# Substitutions in a nanobody against the toxin Doc

The target is the toxin Doc from Kitasatospora phosalacinea.

Target sequence: MTVHLALDDIVAVTGDEHLVKDAGVLESALHRPQSAMFGVESYPDVWEKAAALADSLANNHPLHDRNKRTAYEAVLLFLHFNDEPFRLPEDPDAPGEHMVAVATHRFAGIPEAAGALRTLLGR

Starting nanobody, numbered sequentially: QVQLQESGGGLVQAGGSLRLSCAASGNISSFLEMGWYRQAPGKEREFVAGIFISGRTKYADSVKGRFTISRDNAKNTVYLQMNSLKPEDTAVYYCAVRPRTRGGGWYPYQYWGQGTQVTVSS

Predicted complex (target, then binder):
Amino acid sequence: MTVHLALDDIVAVTGDEHLVKDAGVLESALHRPQSAMFGVESYPDVWEKAAALADSLANNHPLHDRNKRTAYEAVLLFLHFNDEPFRLPEDPDAPGEHMVAVATHRFAGIPEAAGALRTLLGR
Amino acid sequence: QVQLQESGGGLVQAGGSLRLSCAASGNISSFLEMGWYRQAPGKEREFVAGIFISGRTKYADSVKGRFTISRDNAKNTVYLQMNSLKPEDTAVYYCAVRPRTRGGGWYPYQYWGQGTQVTVSS
Repeated sequence: MTVHLALDDIVAVTGDEHLVKDAGVLESALHRPQSAMFGVESYPDVWEKAAALADSLANNHPLHDRNKRTAYEAVLLFLHFNDEPFRLPEDPDAPGEHMVAVATHRFAGIPEAAGALRTLLGR
Repeated sequence: QVQLQESGGGLVQAGGSLRLSCAASGNISSFLEMGWYRQAPGKEREFVAGIFISGRTKYADSVKGRFTISRDNAKNTVYLQMNSLKPEDTAVYYCAVRPRTRGGGWYPYQYWGQGTQVTVSS
């Protein structure tokens, strides 16, 4: 069973409850990984769930600031809560470059973004 | 650098209780996760309980309902209340912490305490 992030996890990670601009948008972004249509999960794979989470946090702007950075940190926390192994990239710029690609819609869709995310995190 | 000091271990009869404490110090303002592992002689270290900075907890199945983890974020201290102790709980208990990064996020490396002995006699 997948463990999903809650608003309190994001507030705790950022360390600043005042960073949240729109709690409803934040909760919607956190819920996206468990979306289903016609009884079928939209994101059945844990890496697709993580990519969907990152996409919504980065692009829906639920925070006043740090939406891309927080989206990346949320991915790492999500994978950790679900016991999915990963390795942080050695290149300190690679996470930011990935999140810019998410925010500028470089990926054709979530499956492609998930593949790139696996590559970024050594999986 | 992070320094961890466990306390509260000792000898207790089966059915008894102990409360472990672990104070974390160093140049880090807060910790995303704090928790406890244990290692019995001849066995590998195993997870016991963890608490995320948001208050979310996780327990090993063998201790659910008997052990309670808590933390005091202002003191960077984690506690393990161990009730209904069994001889099988005999082990060295290690505090483990995962610091917050400079950006406020995830850090995969854990820091470990020196351990405190818990012995439960029948």

All structures and outcomes here were computed rather than measured, with each change's effect inferred from the predicted interface.

## Round 1: R56N, R98I, G105A

These substitutions are expected to reduce affinity sharply. In CDR2, R56 had formed a salt bridge with target D9 and rested against F81, while R98 and G105 in CDR3 only grazed the target. The variant could not be placed reliably. Short, neutral asparagine may be a poor stand-in for arginine here.

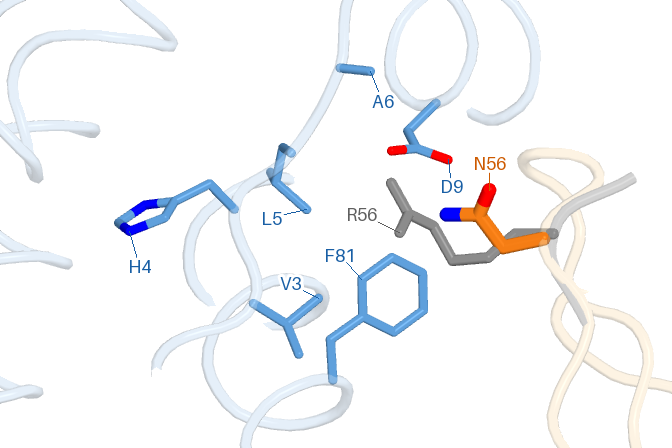
R56N on the earlier pose near target D9 and F81, with the old side chain gray, the new orange and target residues blue. In every panel, a dashed line is a polar contact in that particular model; the discussion ignores those that don't recur across predictions.

## Round 2: R102E, Y107L

This variant is predicted to bind worse than the starting design. Neither CDR3 position held a steady contact with the target before or after, so the contacts do not explain the result.

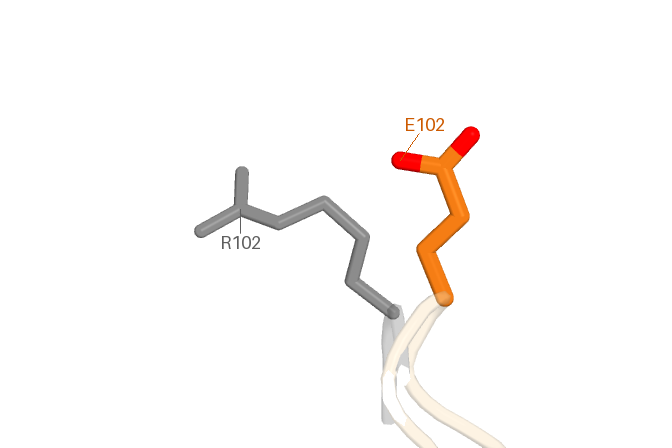
R102E, with no target residue close enough to draw.

## Round 3: S54A, R100H

The predicted effect was negative. In CDR2, S54 had hydrogen-bonded to target D9, whereas alanine, lacking the hydroxyl, only brushed that area. In CDR3, R100 had hydrogen-bonded to the backbone of target A12 and V13, but histidine merely leaned on V13. Either loss could be responsible.

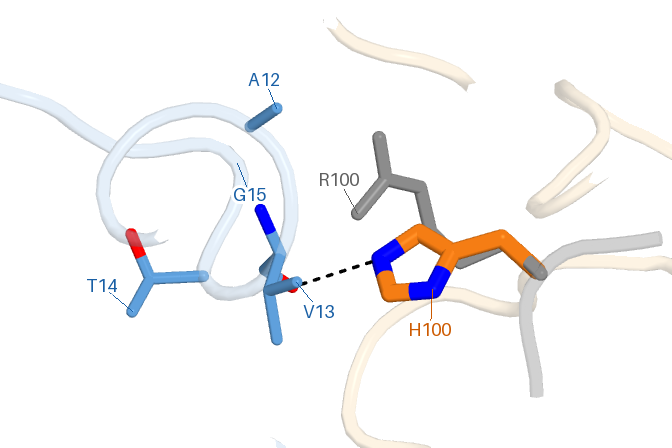
R100H beside target A12, V13, T14 and G15.

## Round 4: E33W, G104H, G105D

Together these are expected to reduce affinity. W33 in CDR1 still touched target H80 but lacked the glutamate's hydrogen bond, while H104 grazed target R69 and D105 made no lasting contact. The nanobody shifted, and its W106 traded target L76 and H80 for K68 and R69. The added bulk may have displaced it.

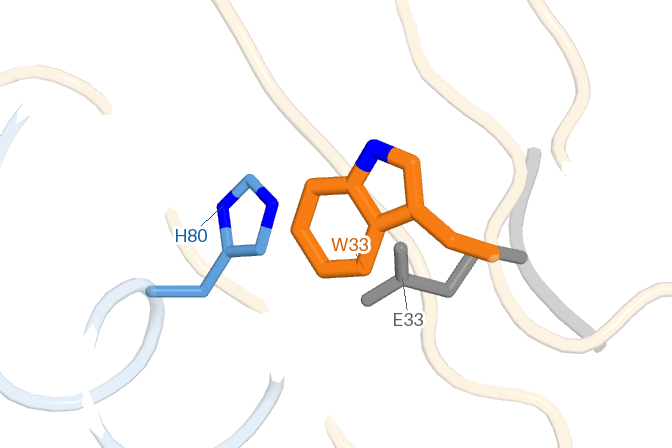
E33W beside target H80, with the old binder laid onto the new pose.

## Round 5: I53H, R56V

The pair is predicted to bind far more weakly, and no dependable complex emerged. In CDR2, I53 had lain against target A12, a small nonpolar spot that may not suit histidine. Valine at 56 also lacks the length and charge with which arginine reached target D9.

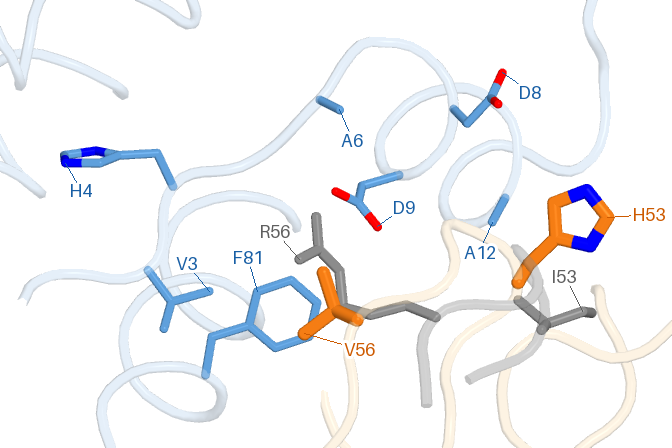
R56V and I53H near target D8, D9, A12 and F81.

## Round 6: R100P, Q110T

The predicted effect was strongly negative, leaving the binding mode uncertain. Q110 had no regular contact, so R100 is the likelier cause. Proline cannot donate hydrogen bonds to the backbone of target A12 and V13, and it may also bend CDR3.

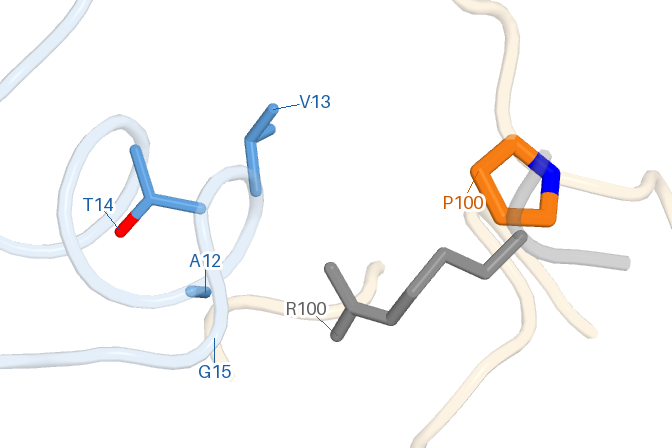
R100P on the earlier pose, beside target A12 through G15.

## Round 7: R56M, R100L

Replacing both arginines is expected to reduce affinity greatly, and the model found no convincing placement. Methionine and leucine retain nonpolar bulk but cannot reproduce the salt bridge to target D9 or the hydrogen bonds to the target backbone. Their separate effects are unknown.

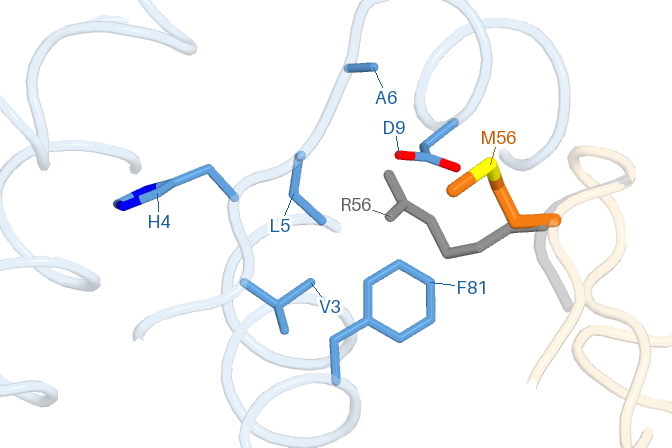
R56M on the earlier pose, near target H4, D9 and F81.

## Round 8: I53W, G104L

This variant is predicted to bind much worse. With no trustworthy structure, the reasons are tentative. Tryptophan may be too large for the spot at target A12, and although G104 had no steady contact, leucine could restrict the shape of CDR3.

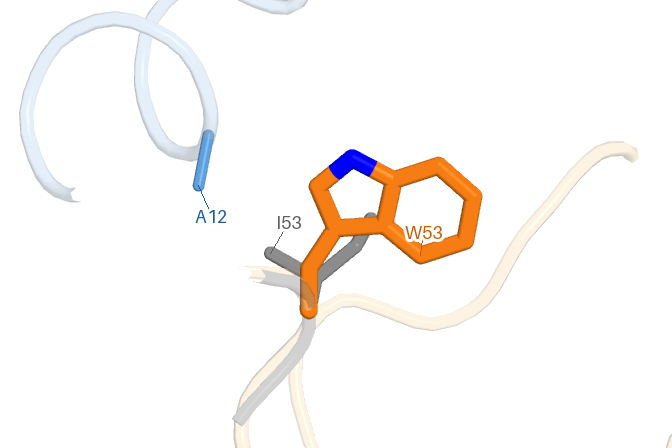
I53W beside target A12.

## Round 9: I53M, R102E, P108Q

These substitutions are expected to enhance affinity, and all three were carried forward as the current lead. Flexible M53 kept the contact with target A12. E102 formed a salt bridge with target R66, and Q108 settled against target L88, which proline had only skimmed. The backbone of binder G103 also gained a hydrogen bond to target E73.

R102E had made no such bridge in round 2, so its contribution appears to depend on the accompanying changes.

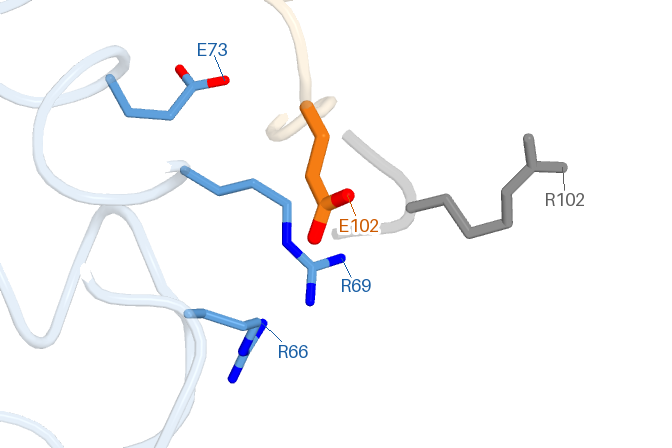
R102E near target R66, R69 and E73, with the old binder laid onto the new pose.

## Round 10: E33R, R56K

Against the current lead, the predicted effect was strongly negative, and no reliable pose was found. E33 had hydrogen-bonded to target H80, while R56 had engaged D9, F81 and the backbone of H4. Lysine keeps the positive charge at 56, so the charge reversal at 33 is the more obvious suspect, though it was not isolated.

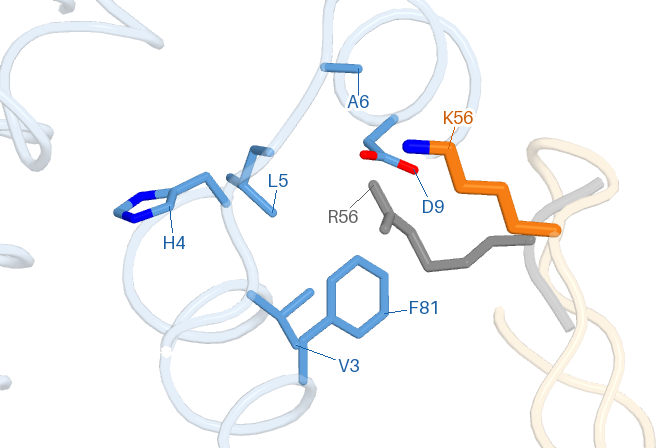
R56K on the earlier pose, near target H4, D9 and F81.

## Round 11: R98D, E102L

The variant is predicted to bind far more weakly. D98 lost the arginine's faint contact with target H80, and L102 lay against target E73 instead of pairing with R66. Hydrogen bonds from binder G103, G104 and W106 to E73 all disappeared. A nonpolar side chain beside this acid may have unsettled the loop, as may the new charge at 98.

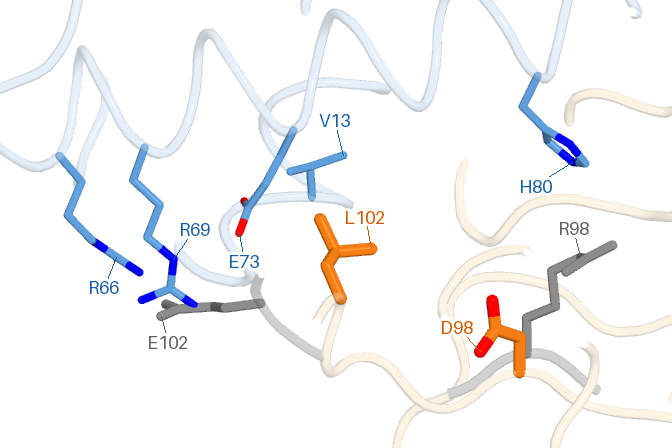
E102L and R98D near target R66, E73 and H80.

## Round 12: F52S, W106M, Y107E

A large reduction in affinity is expected, and the complex could not be modelled with confidence. In the current lead, F52 covered target D9, A12, L77 and F81, W106 covered L76, L77 and H80, and Y107 met F86. Removing these aromatic rings probably left much of a largely hydrophobic surface uncovered.

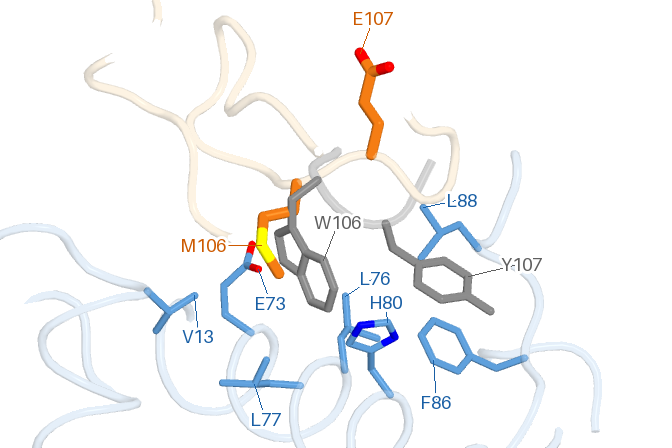
W106M and Y107E on the earlier pose, near target L76, L77, H80 and F86.

## Round 13: E102P, Y107L

This pair is predicted to bind more tightly, and both substitutions entered the current lead. Tyrosine had touched only target F86, whereas L107 nestled among L76, H80 and F86. P102 just brushed target E73 and gave up the salt bridge to R66, which was evidently dispensable.

Better nonpolar packing, or proline stiffening the loop, may explain the gain. Context seems to matter, since L107 made no steady contact in round 2.

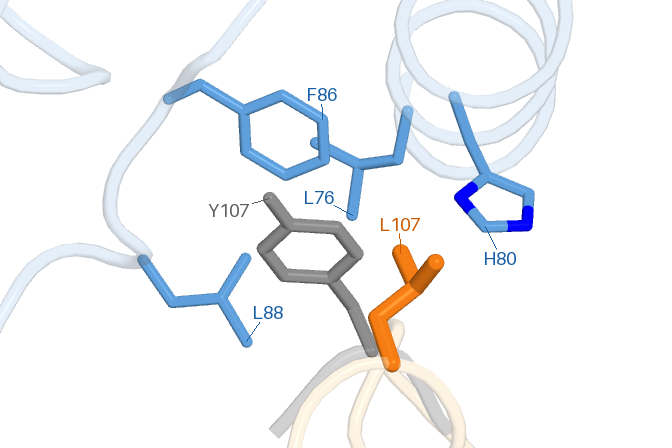
Y107L among target L76, H80, F86 and L88.

## Round 14: F52V, G103E, L107M

The predicted effect was strongly negative, with no credible placement. Valine may be too short to replace F52 against target A12, L77 and F81. G103 had bonded through its backbone to target E73, where glutamate would bring like charges together. Methionine may also fit the site of L107 less well.

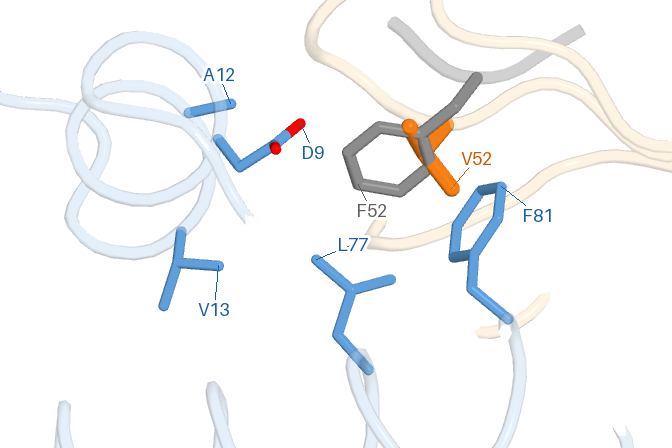
F52V near target D9, A12, L77 and F81.

## Round 15: F52N, S54I, P102A

These changes are expected to reduce affinity severely, and the pose was left unresolved. Asparagine put a polar group where F52 had met nonpolar target residues, and isoleucine removed the hydroxyl that S54 offered to target D9. P102 had little contact to lose, though it may have shaped the loop.

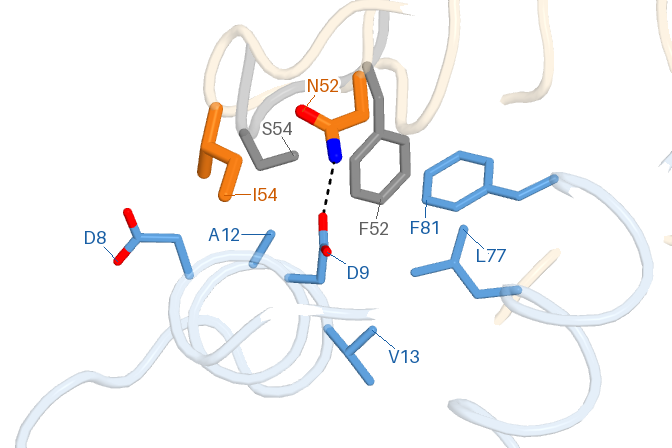
S54I and F52N near target D8, D9, L77 and F81.

## Round 16: S30R, L107G

This variant is predicted to bind much worse. Position 30 in CDR1 stayed clear of the target, but G107 lost the leucine's contacts with target L76, H80 and F86. Binder Q108 also left target L88, and R100 lost its bond to the V13 backbone. Removing the leucine side chain is the likelier cause.

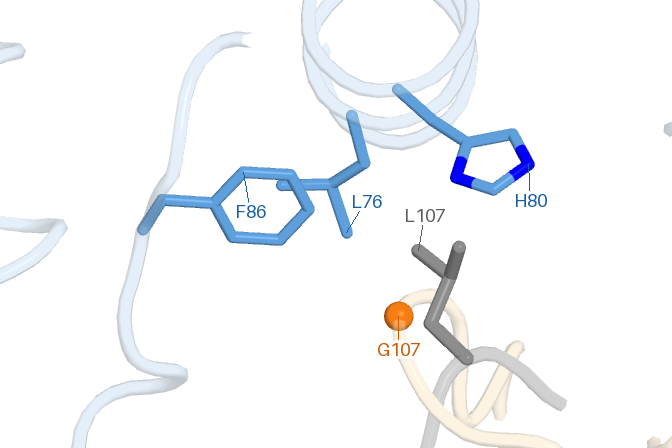
L107G beside target L76, H80 and F86.

## Round 17: F52L, R56K

The pair is predicted to bind better, and it became the current lead. L52 kept the contact with target F81 and met D9, giving up A12 and L77. K56 lost the salt bridge to D9 but retained the hydrogen bond to the H4 backbone and rested against V3. Binder L32, E33 and M53 gained contacts with target V13, F81 and D8, respectively.

The slimmer side chains may have let the loops settle closer. This outcome also supports suspecting E33R in round 10.

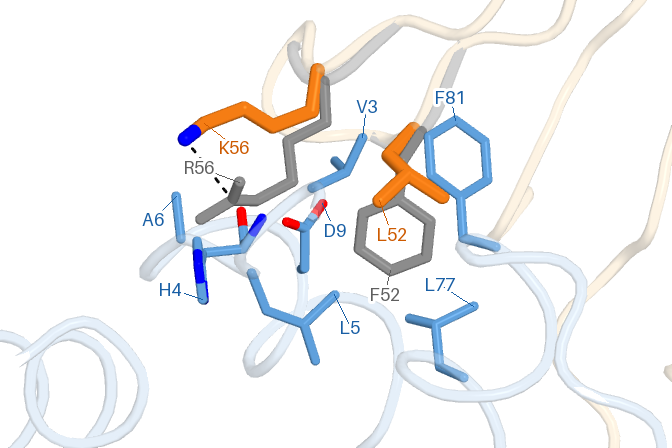
R56K and F52L near target V3, H4, D9 and F81, with the old binder laid onto the new pose.

## The best design

The round 17 design was the best overall and is predicted to bind far more tightly than the start, with a confidently modelled interface. It carries F52L, I53M, R56K, R102P, Y107L and P108Q.

Its sequence: QVQLQESGGGLVQAGGSLRLSCAASGNISSFLEMGWYRQAPGKEREFVAGILMSGKTKYADSVKGRFTISRDNAKNTVYLQMNSLKPEDTAVYYCAVRPRTPGGGWLQYQYWGQGTQVTVSS

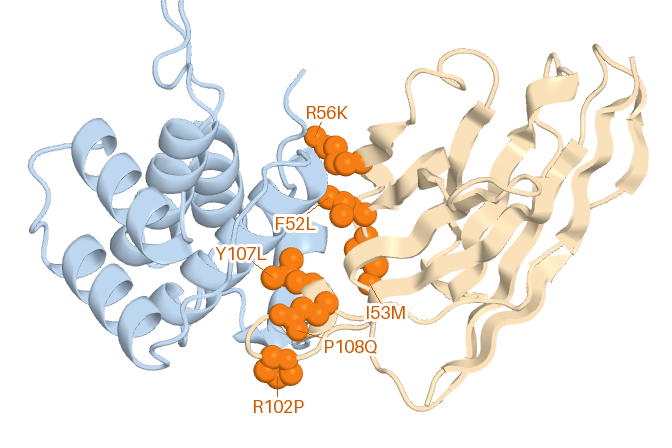
The final complex, with the target pale blue, the binder pale orange and side chains that differ from the start as orange spheres.

## What this target wants from a binder

The predictions favor nonpolar cover for the helical target residues L76, L77, H80 and F81 and the loop residues F86 and L88. Binder W106 and L107 supply most of it, with leucine or phenylalanine at 52 meeting F81. Near target A12, position 53 appears to suit methionine or isoleucine.

Around this core, the predictions favor specific polar partners. Binder E33 bonds to target H80, S54 to D9, and the backbone of G103 to E73, while K58 pairs with D83. R100 donates hydrogen bonds to the target backbone around V13. Position 56 seems to need a long, basic side chain that reaches the H4 backbone, although its salt bridge to D9 proved optional.

The predictions argue against small or polar residues at 52, rings at 53, neutral residues at 56, glycine at 107, and replacing E33, S54, R100, G103 or W106. Every round combined substitutions, so these preferences are inferences, and the same substitution can fare differently in a different background.